Side-chain preferences of a nanobody designed against Faecalibacterium alanine racemase

An isoleucine in a strand near the start of the target chain distinguishes this site, because it offers a binder both a nonpolar side chain and a backbone open to hydrogen bonding. The target is alanine racemase from Faecalibacterium, possibly a single domain of it, and the binder is a 125-residue nanobody. All structures here are computed, and every statement about binding rests on a prediction, not a measurement.

Target sequence: MGSVLQVIGIMPLKKNVPHPRTADWKLKTCPECGRECWYQTNNAKLVLRVNPDMKFVCSECALKAGRN

Starting nanobody: DVQLVESGGGLVQPGGSLRLSCAASGRTSSIVYSGWFRQAPGKEREFVVAIFWNGITNDAVSLEGRFTISRDNAKNTVYLQINSLRPEDTAVYYCASATNIIIDGLRTPEGYDYWGQGTLVTVSS

A model of the two together, with the target as the first chain:
């Protein structure tokens, strides 16, 4: 019966962080709102090992979702 | 809310080992990862290691594997095993936990929601 916990990964918005801090950041769009986000590839690989079905959204959409 | 309480700090000799404990209470089922930071005098908090709810770990590369995180889910307790202690490991060690994954915050204080009070580790000469 897996976890009842619904966990999402939060991506920083490009407008808030205009330049990547390391070479492994890639641009992605938020699937909920379409805004450009940074997807830090090495951290994303780690998170996907934890939950292969992890959904990634921007911080504003994560706040709006309101689910734990 | 989640409350975290560290224990196990103290005075140790170089080359020794120490195990710190972090007992969690409250809404512990909402925790998705827990970790350890340390803060030496005059320095910023530094990431040490973290563990996800399924046991996968995230280690600080600069610490050369001397720090091992583990968890006892029955006791809601996370441990930090520190081996081959050096004087530069002297610091206040903080337990932290998170209920959300902020992808660029896994190794920074901003990625963690709850914090313990800290436990002091002093490595003598």

Numbering runs sequentially along each chain, without an antibody scheme. The isoleucine is target I10, and its backbone pairs with those of I101 and I103 in the binder's CDR3 loop. The binder's CDR2 lies along a target helix bearing L46, R49 and V50. Each variant edits the binder and is compared with the working design, the best found up to that point.

1. D104F is predicted to reduce affinity for the target. The CDR3 aspartate rests against target P12 and W25, but with phenylalanine the complex cannot be modelled reliably. An aromatic ring might seem a natural partner for proline and tryptophan, yet it may be too bulky for this space.

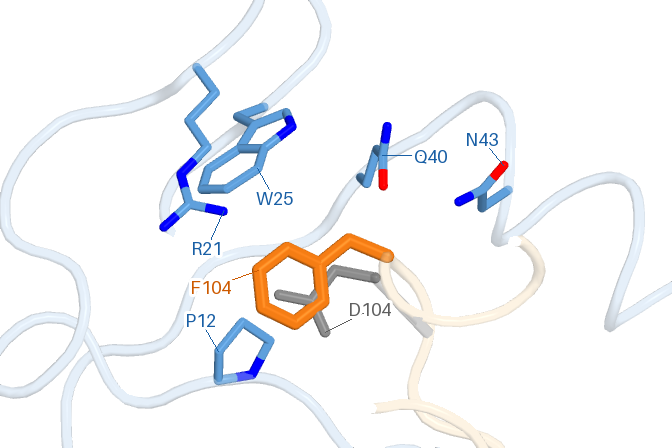
D104F near target P12, R21 and W25, with the old side chain in gray, the new one in orange and target residues in blue. Here and below, any dashes link polar atoms that lie close in one sampled model; only those that persist from model to model count as bonds in the text.

2. R27K leaves modelled binding unchanged. Neither arginine nor lysine at this CDR1 position makes a lasting contact with the target, and the exchange conserves the positive charge, so the interface has little to respond to.

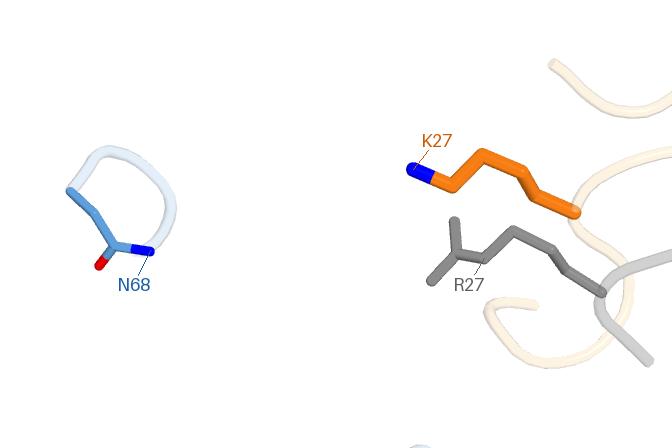
R27K, shown with target N68.

3. The prediction for I103A is a probable loss in affinity. The CDR3 isoleucine touches target I10, M11, Y39, N43, A44 and F56, while its backbone hydrogen-bonds to I10 and N43. The alanine variant has no dependable placement. Alanine retains the same backbone groups, which suggests that they need a larger nonpolar side chain to hold them in position.

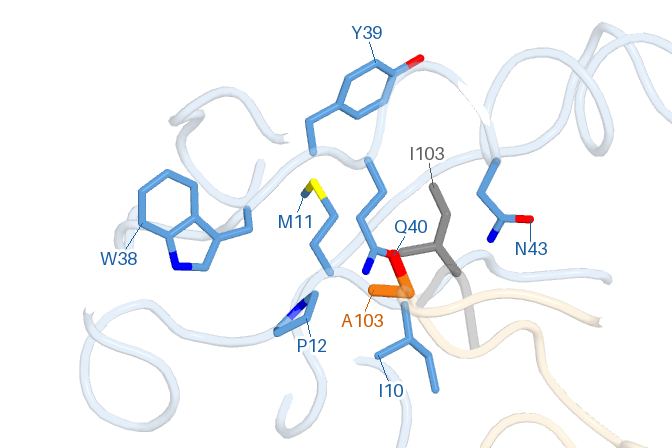
I103A among target I10, M11, Y39 and N43.

4. Taken on its own, I56M appears to disfavor binding in the prediction. This CDR2 isoleucine lies against R49 and V50 of the target helix, and with methionine the binding geometry becomes uncertain. Both residues are nonpolar, so the longer, more flexible chain may simply fit this patch less well than a compact, branched one.

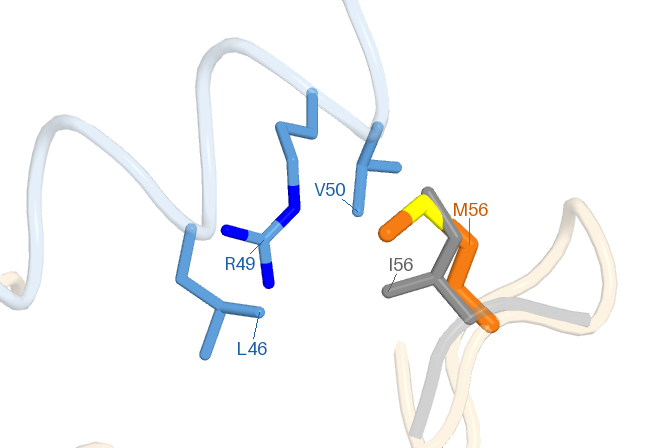
I56M beside target L46, R49 and V50.

5. Under I103L, predicted affinity goes up sharply. Leucine keeps the backbone hydrogen bonds to target I10 and N43 and still touches Y39, N43, A44 and F56. It gains target Q40 and gives up packing against I10 and M11, while the binder's I102 also loosens from I10. The two side chains are isomers, so the advantage probably lies in shape, with the branch moved one carbon farther from the backbone. The edit enters the working design.

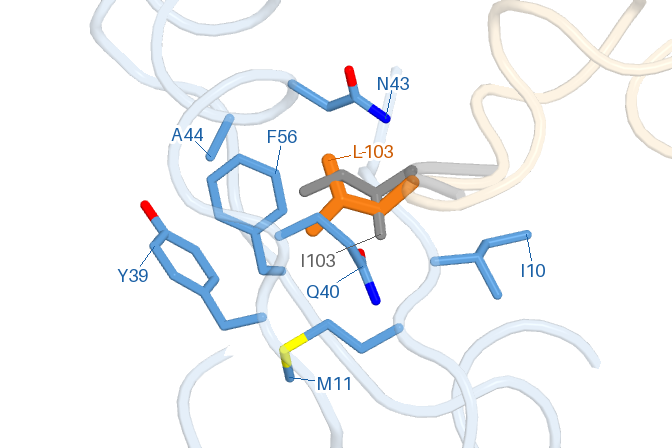
I103L among target I10, Y39, Q40, N43, A44 and F56.

6. Computed binding is hurt by N58L. Leucine at this CDR2 position touches target L46, as asparagine does, but the binder's N54 loses its hydrogen bond to the backbone of target V50, and its L103 loses contact with target Q40. Placing one leucine against another looks attractive, yet here it seems to disturb the seating of the binder elsewhere.

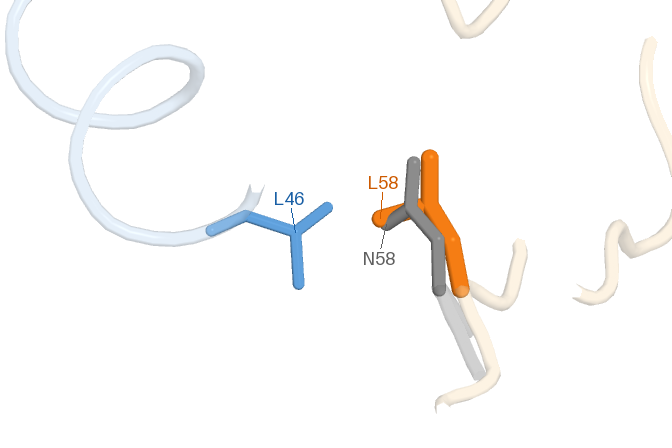
N58L next to target L46.

7. F52R is predicted to reduce affinity greatly. The CDR2 phenylalanine covers L46 and V50 on the target helix, whereas the arginine variant finds no convincing position on the target. The likely cost is the replacement of a flat nonpolar ring by a charged group, which these aliphatic partners cannot compensate for lost water.

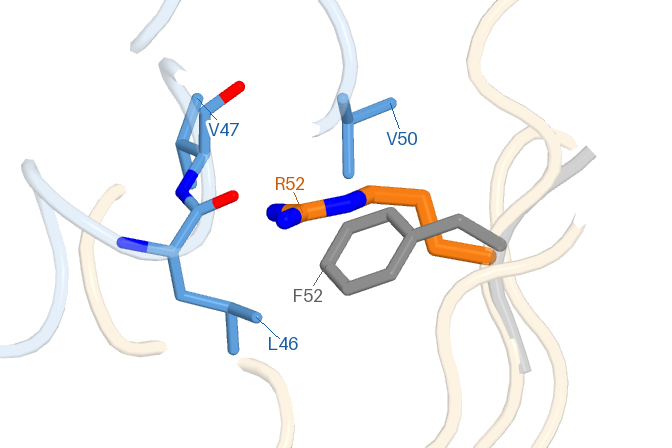
The F52R variant laid onto the earlier design's pose, with target L46, V47 and V50.

8. I102L strengthens modelled binding. In the working design this CDR3 isoleucine only grazes target I10, whereas leucine settles against it. Moving the branch outward appears to restore the nonpolar contact that faded with I103L. The working design now carries I102L+I103L.

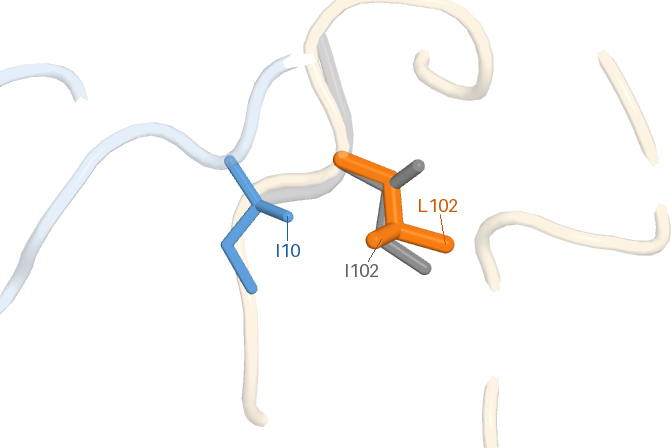
I102L against target I10.

9. For L103F, the prediction is probably a large loss in affinity. Leucine sits among target Y39, Q40, N43, A44 and F56, but no trustworthy complex emerges with phenylalanine. Nonpolar character alone is evidently insufficient. A rigid ring may be too broad to enter this pocket while the backbone stays paired with target I10.

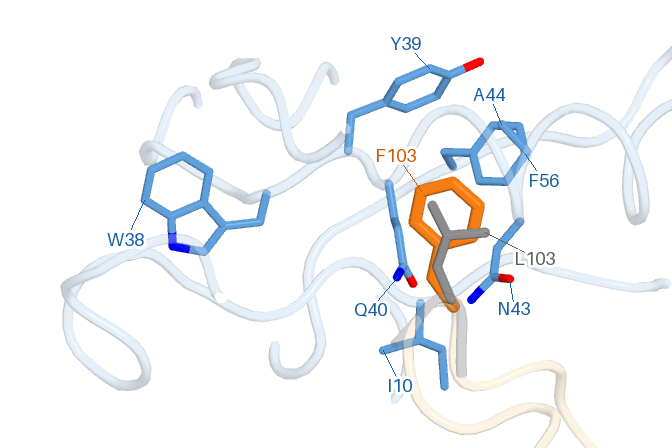
L103F among target I10, Y39, N43, A44 and F56.

10. N54I appears strongly to disfavor computed binding. The CDR2 asparagine touches target V50 and hydrogen-bonds to its backbone, and the isoleucine variant cannot be placed with any certainty. Isoleucine has no side-chain donor to make that bond, a plausible explanation, although a change in the shape of the loop could also contribute.

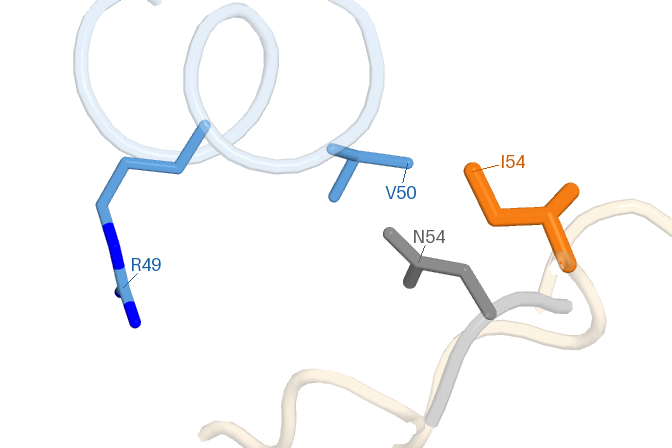
The N54I variant laid onto the earlier design's pose, with target R49 and V50.

11. With L103E, expected affinity goes down steeply. The contacts that leucine makes around target Y39, A44 and F56 give way to an unresolved binding geometry. Glutamate would bring a carboxylate into a largely nonpolar pocket, where stripping away its water is presumably expensive.

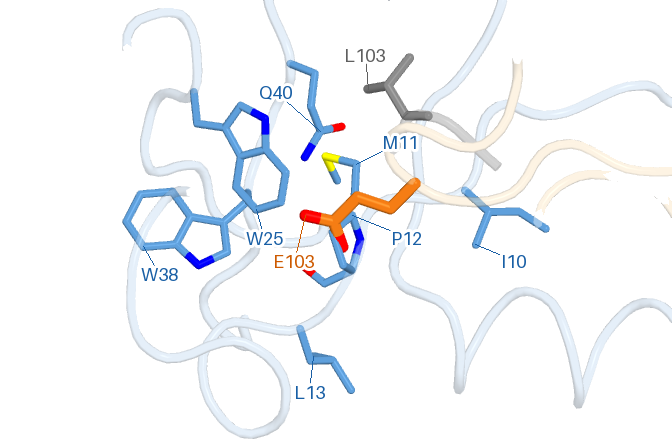
The L103E variant laid onto the earlier design's pose, with target I10, M11, P12, W38 and Q40.

12. Predicted binding is badly hurt by L106S. This CDR3 leucine leans on N43 of the target helix, and with serine the model offers no reliable arrangement of the two proteins. Although its partner is polar, the leucine may matter for the surface it covers, which a small hydroxyl side chain cannot replace.

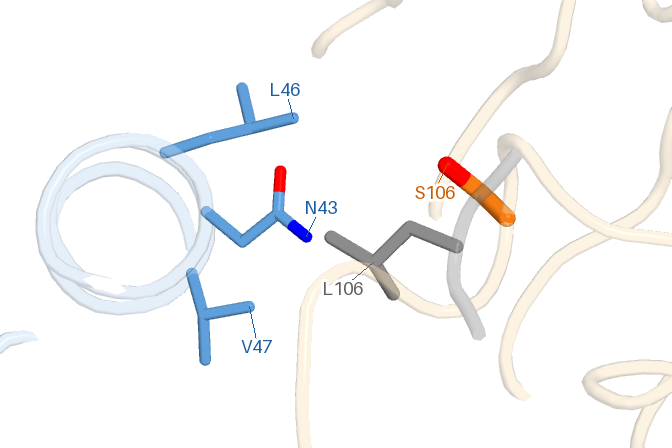
The L106S variant laid onto the earlier design's pose, with target N43, L46 and V47.

13. L106I is predicted to reduce affinity by a wide margin. Isoleucine keeps the contact with target N43 and adds L46. Elsewhere, the binder's W53 gains target N51 and its I101 loses target G9. These changes do not readily explain so large a penalty. Together with the serine result, it suggests that the position depends on the particular shape of leucine.

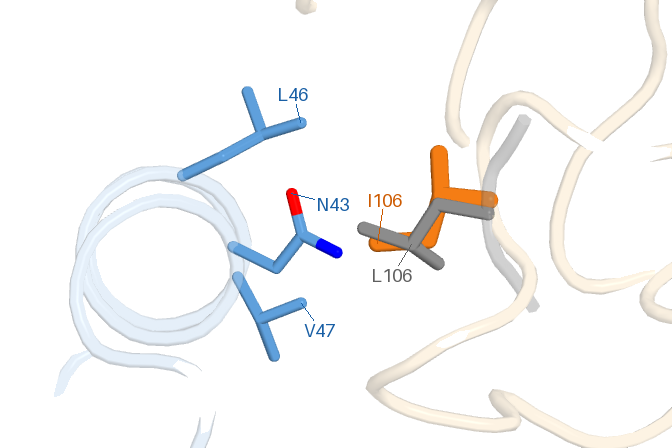
L106I beside target N43, L46 and V47.

14. D104Q leaves computed binding essentially unchanged. In the present working design, the aspartate touches target P12, W25 and Q40 and forms a salt bridge with R21. Glutamine preserves the packing but lacks the salt bridge. The charge therefore seems dispensable, perhaps because pairing it with arginine only just repays its partial removal from water.

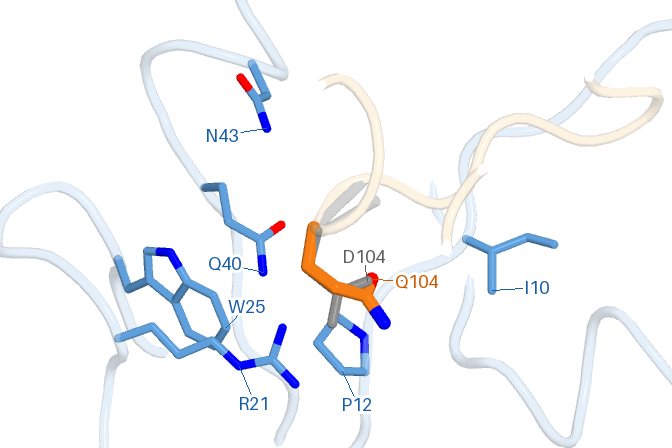
D104Q with target P12, R21, W25 and Q40.

15. The prediction for N58E is a probable, and large, loss in affinity. Glutamate touches target L46 just as asparagine does, so the contacts do not account for the result. A charge beside leucine may be unfavorable, but since nonpolar N58L also fares worse, the position seems to prefer a small, neutral, polar residue.

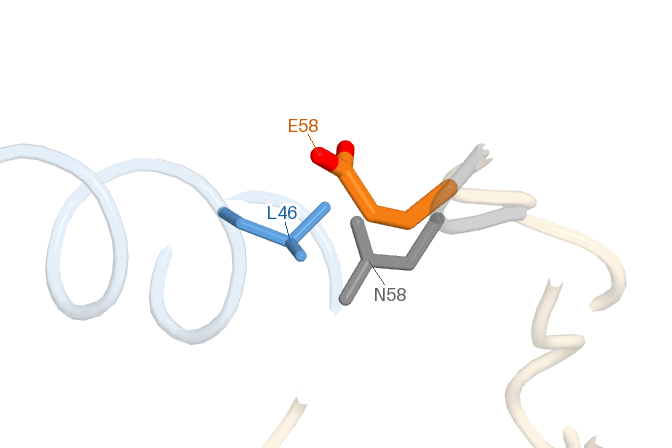
N58E next to target L46.

16. Taken on its own, D104T appears to favor binding in the model. Threonine stays against target P12 and W25, giving up Q40 and the salt bridge with R21, and the binder's L103 also leaves Q40. Given the phenylalanine and glutamine results, compactness may be what counts, since threonine can offer the two rings a methyl group without bulk or charge. The working design becomes I102L+I103L+D104T.

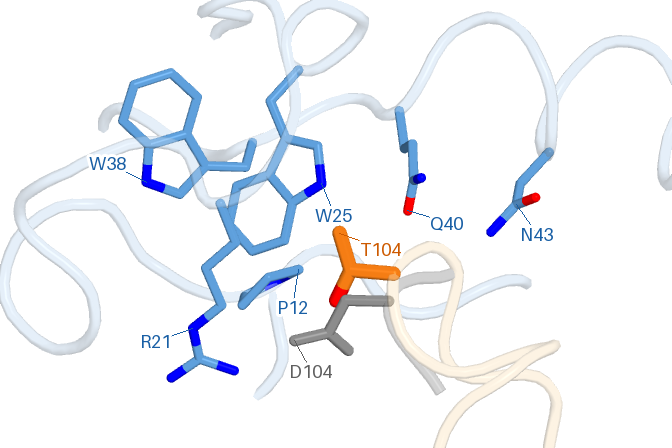
D104T with target P12, R21, W25 and Q40.

17. Under L103M, predicted affinity goes down. Methionine keeps the backbone hydrogen bonds and adds packing against target G9, I10, M11 and V47, though it loses packing against N43. The binder's L102 also reaches target P12, and its T104 reaches W38 and Y39. The broader contact does not explain the poorer outcome; possibly a flexible, unbranched chain fits the pocket less precisely than leucine.

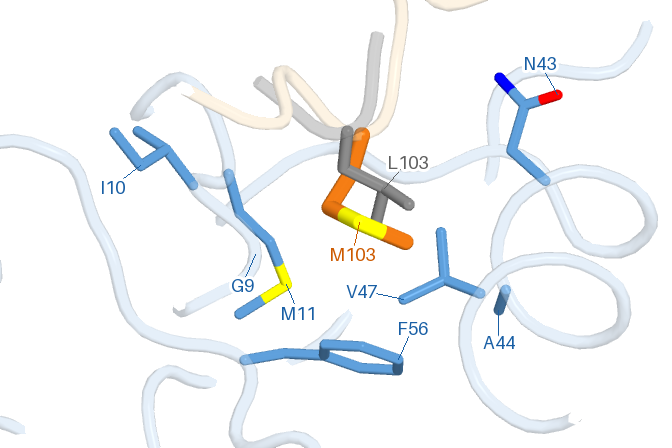
L103M among target G9, I10, M11, A44, V47 and F56.

18. Modelled binding is neither helped nor hurt by E110M. The CDR3 glutamate forms a salt bridge with target R21, which methionine merely brushes. As at binder position 104, pairing a charge with this arginine appears to contribute little, and the working design keeps its glutamate.

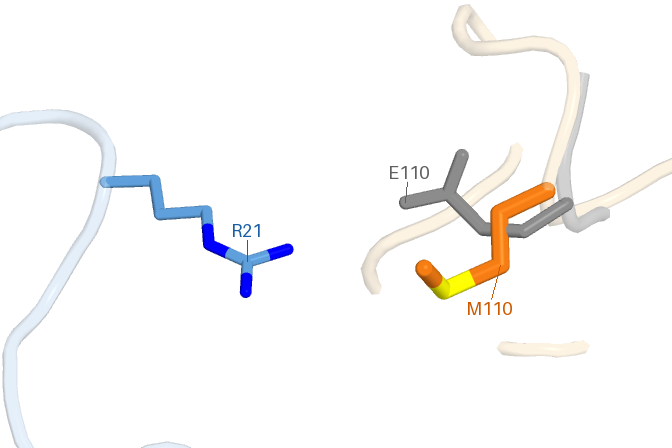
E110M near target R21.

19. I56L is predicted to preserve affinity. Leucine lies against target R49 and V50 just as isoleucine does. Set beside the methionine result, this suggests that the patch accepts a branched aliphatic side chain wherever the branch falls. The edit is not carried forward.

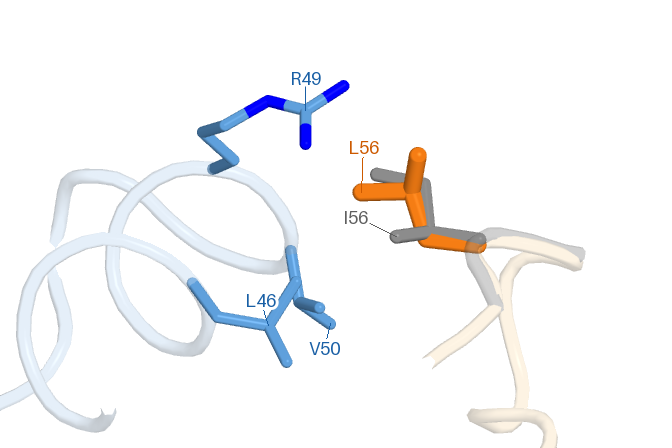
I56L beside target L46, R49 and V50.

The best design overall is I102L+I103L+D104T, which changes three consecutive CDR3 residues. It is predicted to bind far better than the starting nanobody, and its interface is modelled with confidence.

Final nanobody: DVQLVESGGGLVQPGGSLRLSCAASGRTSSIVYSGWFRQAPGKEREFVVAIFWNGITNDAVSLEGRFTISRDNAKNTVYLQINSLRPEDTAVYYCASATNILLTGLRTPEGYDYWGQGTLVTVSS

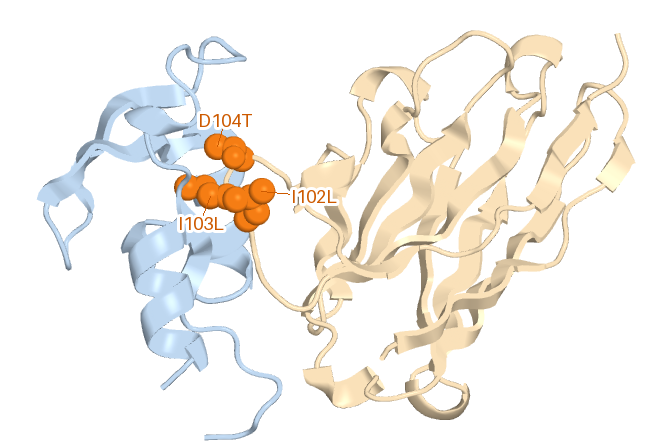
The final complex, with the target in pale blue, the binder in pale orange and the side chains that differ from the start as orange spheres.

Against this target, the predictions favor a CDR3 that pairs its backbone with target I10 through binder positions 101 and 103 and presents closely fitting side chains. Position 103 prefers leucine for the pocket formed by target Y39, N43, A44 and F56, and smaller, aromatic, acidic or unbranched replacements all fare worse. Leucine is also favored at binder position 102, against target I10, and at 106, against target N43. Position 104 does best with a compact, neutral threonine beside target P12 and W25.

Along the target helix, the predictions favor keeping the binder's CDR2 as it is: phenylalanine at 52 over target L46 and V50, asparagine at 54 for its hydrogen bond to the V50 backbone, isoleucine or leucine at 56, and asparagine at 58. Salt bridges to target R21 appear optional. The changes to avoid are charges against the nonpolar surfaces, an aromatic ring at binder position 103 or 104, and added hydrophobicity in place of the CDR2 asparagines. Throughout, side-chain shape is a better guide to predicted affinity than breadth of contact.